Engineer: The target is a bacterial DinB-like domain-containing protein: MDTFQDLLADGFSRVEEGVGAVLDGMSPEQLRWRPDDEANPVGWLLWHLLRQQDAQLAQLSGEDQAWDQGWSERLDLPYPPDAMGYGQDPEEVGRFELSDPDLLVGYAGAVHELTRRLVAGLDAQEMERVLDDSFDPPVTVGVRVFSVLEDAIKHLGQAEYVKGLAQRA

The starting nanobody, numbered sequentially along its chain, is: EVQLVESGGGVVQPGGSLRLSCAASGSITSHNVVAWYRQAPGKQRELVALIPPYGIPFSADSVKGRFTISRVNAKDTVYLQMNSLRPEDTALYYCYMEESEILGDLNYWGQGTLVTVSS

Predicted structure:
Amino acid sequence: MDTFQDLLADGFSRVEEGVGAVLDGMSPEQLRWRPDDEANPVGWLLWHLLRQQDAQLAQLSGEDQAWDQGWSERLDLPYPPDAMGYGQDPEEVGRFELSDPDLLVGYAGAVHELTRRLVAGLDAQEMERVLDDSFDPPVTVGVRVFSVLEDAIKHLGQAEYVKGLAQRA
Amino acid sequence: EVQLVESGGGVVQPGGSLRLSCAASGSITSHNVVAWYRQAPGKQRELVALIPPYGIPFSADSVKGRFTISRVNAKDTVYLQMNSLRPEDTALYYCYMEESEILGDLNYWGQGTLVTVSS
């Protein structure tokens, strides 16, 4: 048991809880609300953070993404099935629409279960394992998982900010 | 402002190989997303391969095992190695870089380099 493993587990628990807290009380209309034509709405931000967490951690564990196990079909977003948000222009982002916000809560739960399984297997040796030594310093499993957490928290913070704007609009 | 300039496109026979390069005028860091997209005539632009921040590369299913994205941050350059090329790989290939901002993302696109696969 090491402190870094416990902190990663705690961090990802806060991501799942934070997604739920943001979504609480939001209508489909509020999920797609934008402060301007260039901004990312709450629904897109939460979907994007979950997609990147799902894809990156599933790749590390060797599991299939939760997205590919029914969640793509359930959310039925107006995007290609393999979309993650990367490379979408403001018009594509603006097409975000989700009829039932609780589907994002369900997806967040599925992504969290995959995350819990991965983190439970991260002992000190596994965290130190080099994934890509073309970087300086090399990218290890621990660095990769921390980077996933960092990106998720950043997008969650963006979603919290946009929610606040939407509620005051 | 970052400018992206692709090179290395051309005409190649089926089964051949090409290596695309993308030179950035500004710095590329491990915090940036880098990617290659392509657009065939009459089709929507589609992701080919992507490297997330500090992440393992992803490739689209249609090119998995044949195309490899890589980056050399010290040279501000992104590459796409394309092997076992097929006629359906014919497209305009775009380099892409992304920076995250508080309200939205900054997206940078190159002008594209043409790849034609024909006998």

Analyst: All structures here, and all verdicts on whether binding rises, falls or holds, are computed rather than measured.

Engineer: If we make Glu101Thr in the binder's CDR3, do we lose affinity?

Analyst: No, predicted affinity is kept. Glu101 hydrogen-bonds through its backbone to target Gln158, whereas threonine only grazes that residue. The binder's Tyr37 and Trp109 also let go of target Tyr86 and Gly87, so these contacts seem dispensable here. The starting sequence remains the working design.

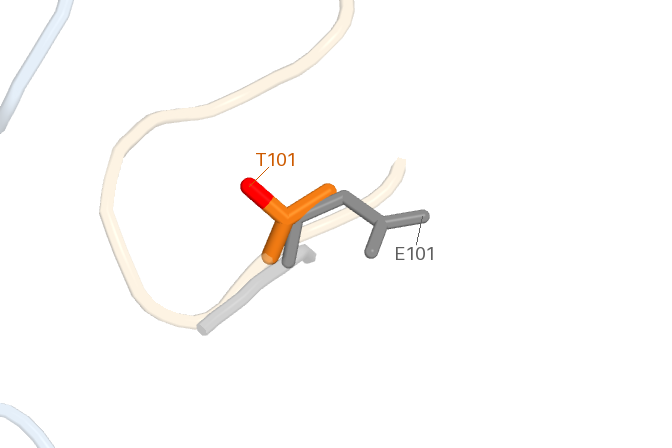
Glu101Thr, with the old side chain gray and the new orange; target residues are blue in close-ups, but none is near enough to appear here. These views use one predicted model apiece and draw its polar contacts as dashes; the description keeps to bonds found in a majority of the models.

Engineer: Does Tyr54His + Phe58Trp, in CDR2, leave binding intact?

Analyst: Yes, essentially untouched in the prediction. Histidine still rests on target Ser147 but loses the backbone hydrogen bond to Arg144. Tryptophan trades target Ala55 and Gln56 for Met84, and binder Asp105 gains a hydrogen bond to target Asn40. Gains may offset losses, and neither edit is kept.

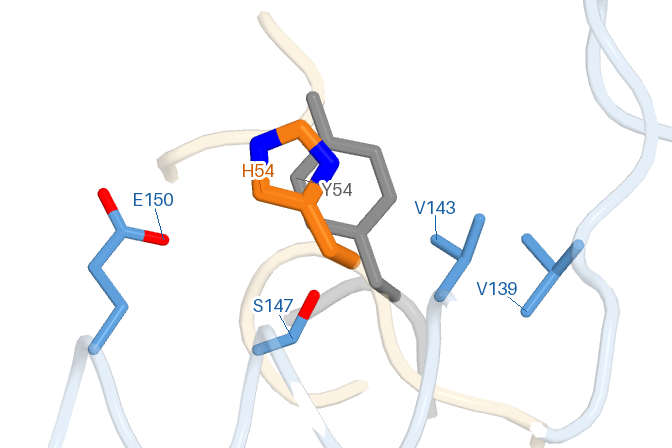
Tyr54His beside target Val139, Val143, Ser147 and Glu150.

Engineer: For binding, is Pro53Leu + Glu101Leu, in CDR2 and CDR3, an upgrade or a downgrade?

Analyst: Neither; a predicted sideways move. Position 53 swaps a glancing contact with target Ser147 for one with Asp151, and Leu101 loses the backbone bond to target Gln158. Contacts with target Phe135 and Gly87 also slip. Neither leucine finds a snug fit, and the working design stands.

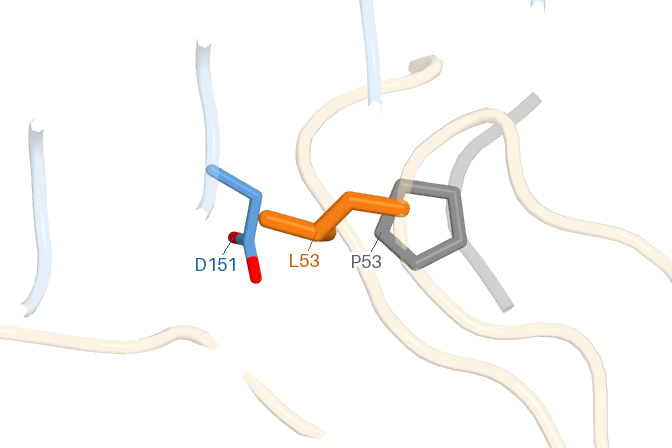
Pro53Leu near target Asp151.

Engineer: Predict the outcome of Leu50Tyr + Phe58Leu, both in CDR2, on complex formation.

Analyst: Complex formation is predicted to be disfavoured. Leu50 lay against target Tyr86, and Phe58 against target Ala55 and Gln56. The variant has no reliable docked arrangement, so its contacts cannot explain the decline or single out either edit. Both are dropped.

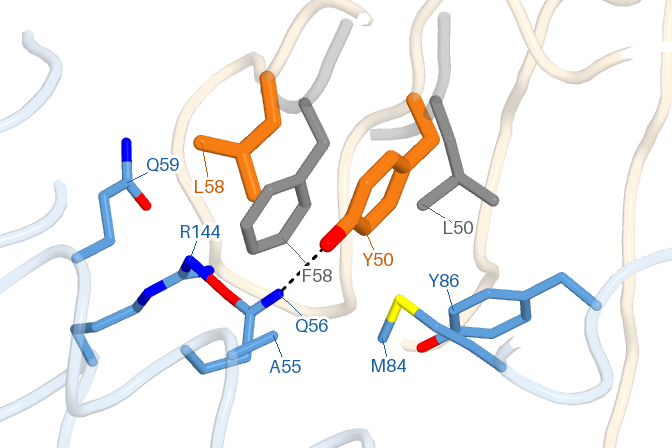
Leu50Tyr + Phe58Leu with target Ala55, Gln56, Gln59, Met84, Tyr86 and Arg144.

Engineer: If you tried Phe58Met + Tyr96Trp, what outcome for binding would you anticipate?

Analyst: Essentially no predicted change. Methionine keeps target Ala55 but releases Gln56. In CDR3, Trp96 gives up tyrosine's hydrogen bond to the backbone of target Gly87, yet covers both Gly87 and Tyr86. The broader ring may make up the difference. Neither edit carries forward.

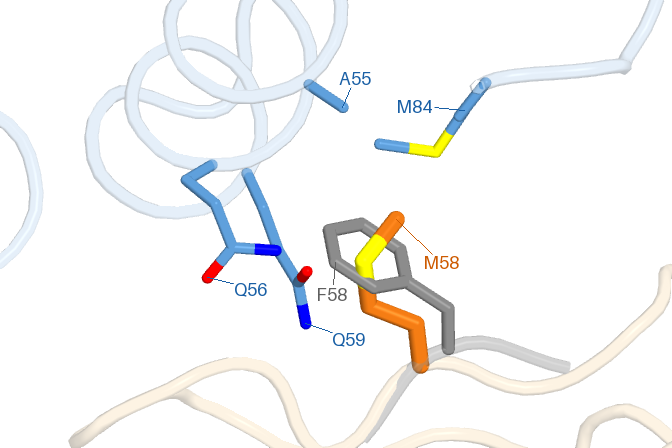
Phe58Met beside target Ala55, Gln56, Gln59 and Met84.

Engineer: How would you characterise the impact of Pro57Thr + Phe58Ser, in CDR2, on the bound state?

Analyst: The modelled bound state is about as stable as before. Pro57 only brushed target Gln59, while Phe58 leaned on Ala55 and Gln56; neither replacement holds a lasting contact. Binder Asp105 gains a bond to target Asn40. The ring at 58 appears expendable in this pose, but the working design stays.

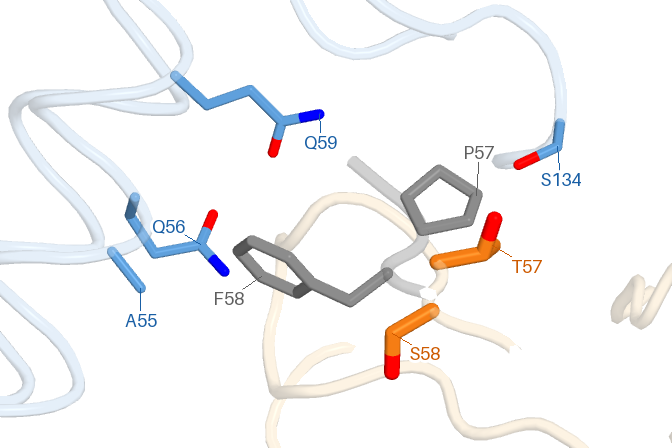
Pro57Thr + Phe58Ser with target Ala55, Gln56, Gln59 and Ser134.

Engineer: If we make Ser30Val in CDR1 + Leu103Arg in CDR3, do we lose affinity?

Analyst: No, computed affinity holds. Valine sits on target Phe135 as serine did, joined now by binder Asn73. Arginine loses leucine's backbone bond with target Asn40 and its contact with Tyr161, and CDR3's bonds to target Gln158 go too. The contacts don't explain why this costs so little. Neither edit is adopted.

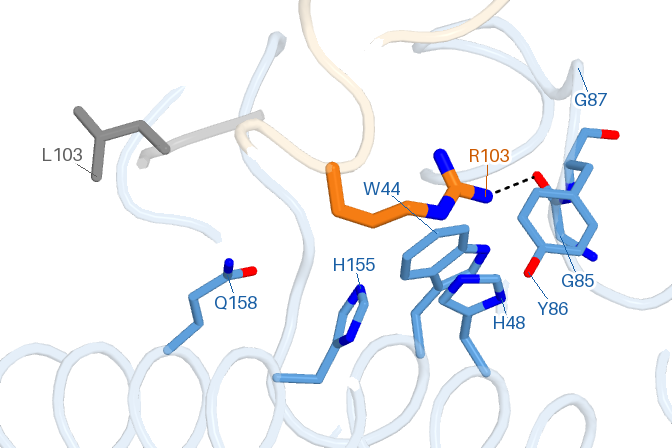
Leu103Arg, with the old binder laid onto the new pose, near target Trp44, His48, Tyr86, His155 and Gln158.

Engineer: Does Tyr54Trp, in CDR2, leave binding intact?

Analyst: Yes, and it is predicted to improve it. Tryptophan keeps the contact with target Ser147 and the backbone bond to Arg144, and adds a backbone bond to Ser147. Binder Asp105 also bonds to target Asn40, though contacts with Gly87 weaken. The larger ring probably seats CDR2 better against the target helix. This becomes the working design.

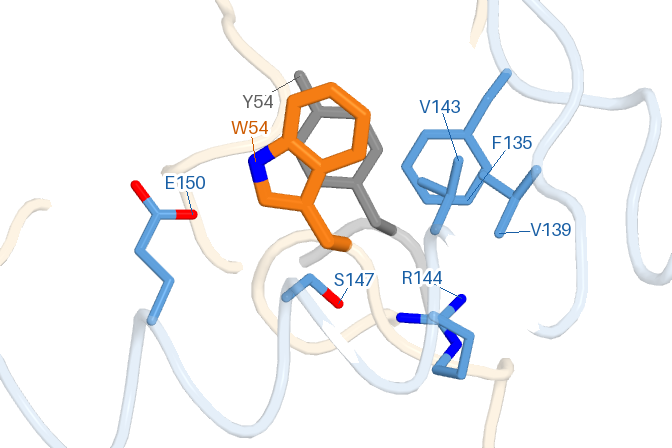
Tyr54Trp among target Phe135, Val139, Val143, Arg144, Ser147 and Glu150.

Engineer: Is the Pro52Leu + Ile56Ala variant, again in CDR2, an upgrade or a downgrade?

Analyst: A predicted upgrade. Leucine presses against target Gln56 and Tyr86, which proline only skimmed, while alanine gives up most of isoleucine's contact with Gln59, Leu60 and Arg144. The pose shifts: binder Trp54 reaches target Val139, Pro53 takes over the bond to Ser147, and CDR3 loses backbone bonds to Gln158 and Asn40. Redistributing bulk may let the loop settle better. Both edits are kept, with shared credit.

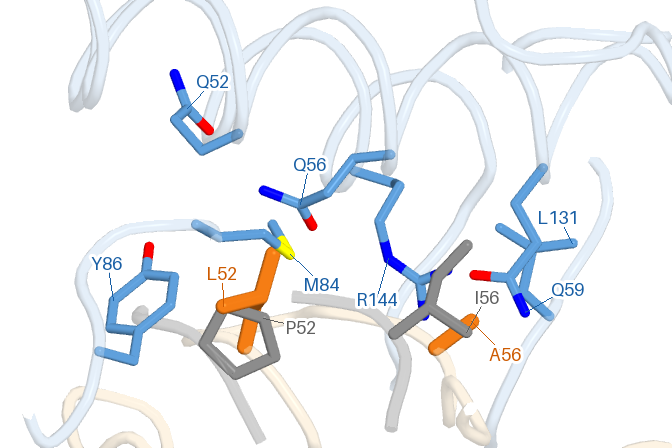
Pro52Leu + Ile56Ala with target Gln56, Gln59, Met84, Tyr86, Leu131 and Arg144.

Engineer: What do Gly55Ala + Phe58Asn, in the same loop, do to complex formation?

Analyst: It is predicted to be strongly disfavoured. Ala55 of the binder makes only faint contacts, much like glycine, and Asn58 loses phenylalanine's light touch on target Gln59. Binder Pro53 no longer bonds to target Ser147. Replacing a flexible glycine could strain the loop, but either edit might be responsible, and both are discarded.

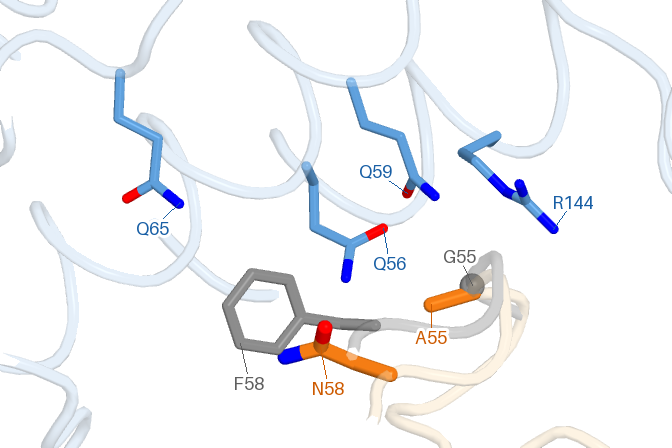
Gly55Ala + Phe58Asn near target Gln56, Gln59, Gln65 and Arg144.

Engineer: What would you anticipate from Thr29Phe in CDR1 + Asn107Arg in CDR3?

Analyst: An improvement in predicted binding. Neither old residue engaged the target steadily, nor does Phe29. Arg107, however, hydrogen-bonds to the backbone of target Gln88 and lies along Asp89 and Pro90, an acidic stretch that should suit a long, positive side chain. Arginine is the likelier contributor, though it isn't tested alone. Both join the working design.

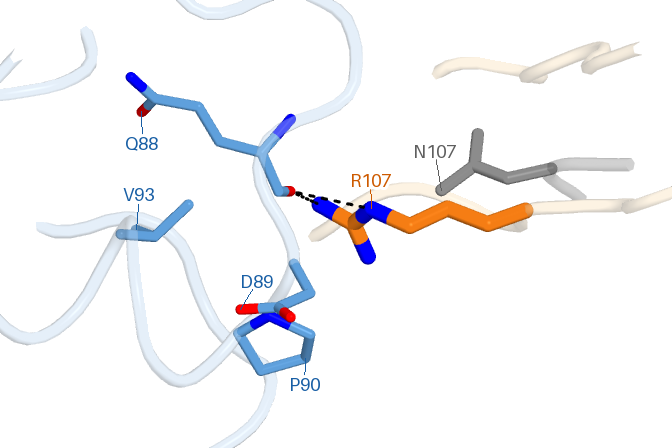
Asn107Arg beside target Gln88, Asp89, Pro90 and Val93.

Engineer: How does Phe58His affect the bound state?

Analyst: The modelled bound state is greatly destabilised. In the working design, Phe58 now spans target Ala55, Gln56, Gln59 and Met84. The smaller, more polar histidine retains only Met84, and binder Ala56 loses target Gln56 and Arg144. A position that once tolerated serine seems to matter much more since CDR2 was reshaped. Phenylalanine stays.

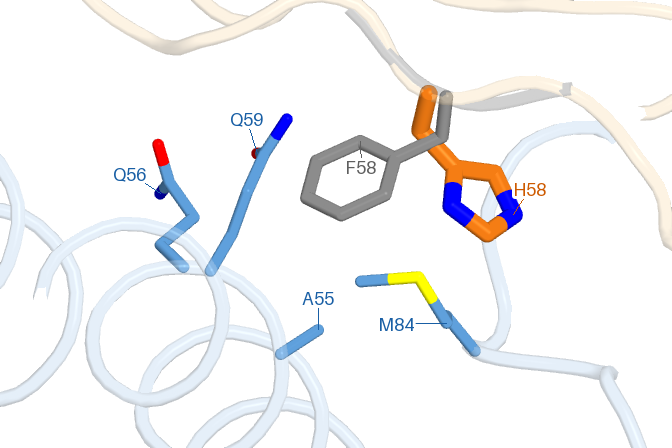
Phe58His against target Ala55, Gln56, Gln59 and Met84.

Engineer: If we make Asp105Thr in CDR3, do we lose affinity?

Analyst: No, we are predicted to gain it. Both residues hydrogen-bond to target Asn40, so the contacts don't account for the difference. Shedding a negative charge may help against this acidic target. Thr105 is carried forward.

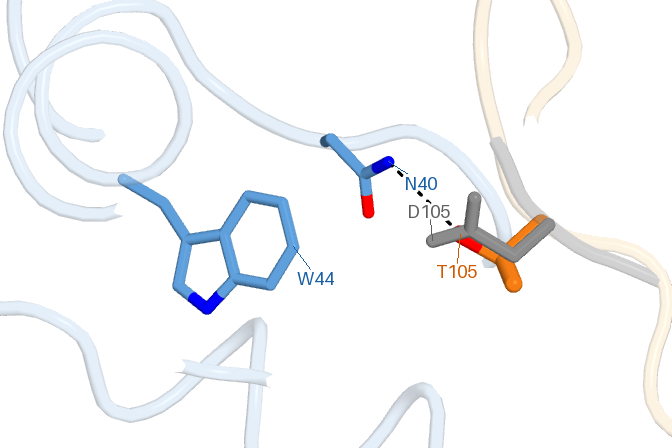
Asp105Thr near target Asn40 and Trp44.

Engineer: Does Pro57Lys in CDR2 + Ile102Leu in CDR3 leave binding intact?

Analyst: Yes, and predicted binding improves. Lysine preserves the backbone bond to target Gln59. Leucine keeps isoleucine's contact with target Tyr161 and adds Gln158, although the binder loses contacts elsewhere with target Met84 and Phe135. Either leucine's shape or lysine's charge could help, and both enter the working design.

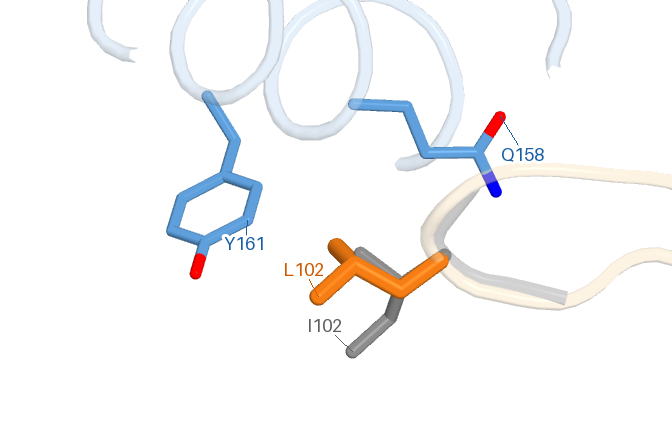
Ile102Leu beside target Gln158 and Tyr161.

Engineer: Is Tyr96Leu, in CDR3, an upgrade or a downgrade for binding?

Analyst: A predicted downgrade. Tyrosine lies against target Gly87, which leucine hardly reaches. Binder Arg107 also slips off target Pro90, while Leu103 picks up Pro35. Glycine leaves its backbone exposed, and a flat ring probably covers it best, consistent with tryptophan being tolerated earlier. Tyr96 stays.

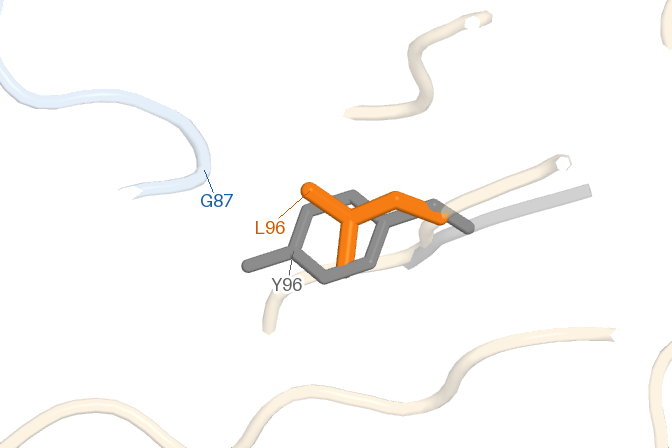
Tyr96Leu next to target Gly87.

Engineer: Predict the outcome of Val33Phe in CDR1 + Leu103Tyr in CDR3 on complex formation.

Analyst: It is expected to be heavily disfavoured. Phe33 still meets target Tyr86, but binder Leu50 loses it, perhaps through crowding. Leu103 had regained its backbone bond with target Asn40 and lay on Tyr161; tyrosine abandons both for Asp36 and Ala39. The blame cannot be divided, and neither edit is kept.

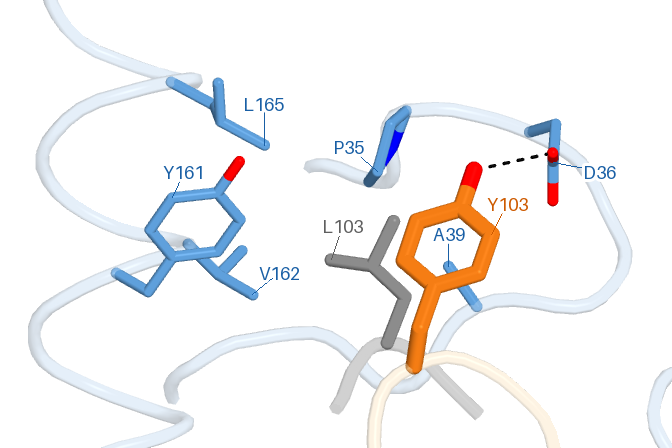
Leu103Tyr among target Pro35, Asp36, Ala39, Tyr161, Val162 and Leu165.

Engineer: If you tried Ala56Thr in CDR2 + Arg107Ser in CDR3, what would you anticipate?

Analyst: Essentially no change in computed binding. Threonine adds a hydrogen bond to target Gln56 but loses alanine's contact with Arg144. Serine forfeits arginine's hold on target Gln88, Asp89 and Pro90. Either the edits offset each other or arginine matters less than its contacts suggest. The working design is unchanged.

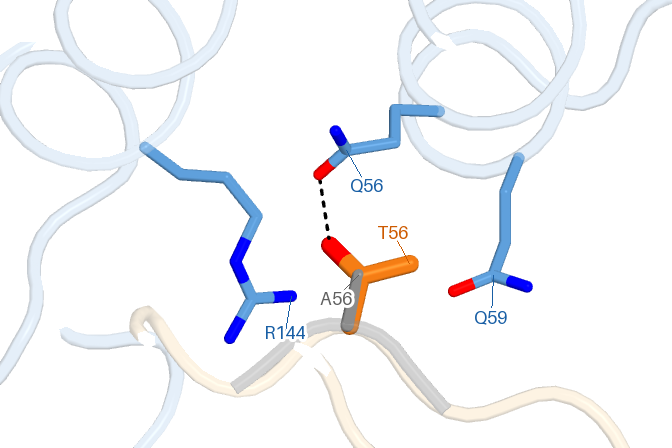
Ala56Thr with target Gln56, Gln59 and Arg144.

Engineer: How would you characterise the impact of Leu102Glu, in CDR3, on the bound state?

Analyst: It is destabilised in the prediction. Leucine nestles against target Gln158 and Tyr161, whereas glutamate leaves the ring and only brushes Gln158. A charged group is probably a poor partner for that aromatic surface. Leu102 stays.

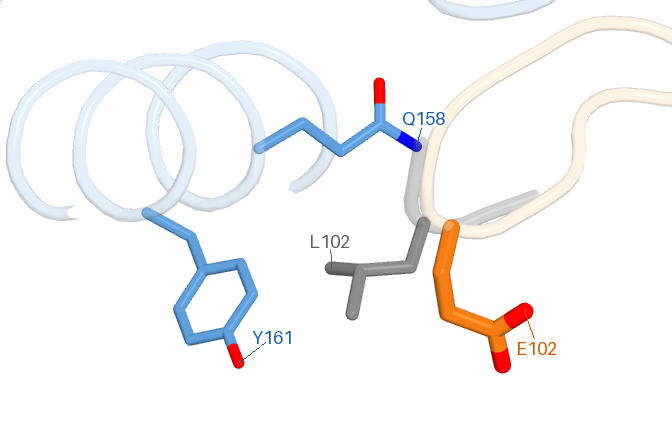
Leu102Glu near target Gln158 and Tyr161.

Engineer: Which design comes out best overall?

Analyst: The one carrying Thr29Phe + Pro52Leu + Tyr54Trp + Ile56Ala + Pro57Lys + Ile102Leu + Asp105Thr + Asn107Arg. It is predicted to bind far better than the start, with a confidently modelled interface: EVQLVESGGGVVQPGGSLRLSCAASGSIFSHNVVAWYRQAPGKQRELVALILPWGAKFSADSVKGRFTISRVNAKDTVYLQMNSLRPEDTALYYCYMEESELLGTLRYWGQGTLVTVSS

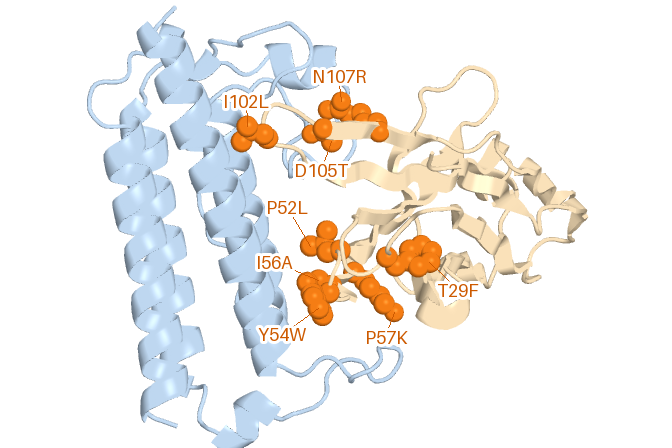
The final complex, with the target pale blue, the binder pale orange and side chains that differ from the start as orange spheres.

Engineer: What does this target want from a binder?

Analyst: In CDR2, the predictions favour large hydrophobic side chains: Trp54 against target Val143 and Ser147, and Phe58 across target Ala55, Gln56, Gln59 and Met84. They also favour Leu52 paired with a small residue at 56. The binder's Val33, Leu50 and Leu52 surround target Tyr86.

In CDR3, they favour an aromatic ring at 96 over target Gly87, aliphatic residues at 102 and 103 against target Tyr161, and a neutral hydrogen-bonding threonine at 105 for target Asn40. Arg107 fits along target Gln88 to Pro90, though it may not be essential.

They argue against histidine at 58 once CDR2 is reshaped, leucine at 96 and glutamate at 102. Leu50Tyr + Phe58Leu, Gly55Ala + Phe58Asn and Val33Phe + Leu103Tyr are also disfavoured, though only as pairs.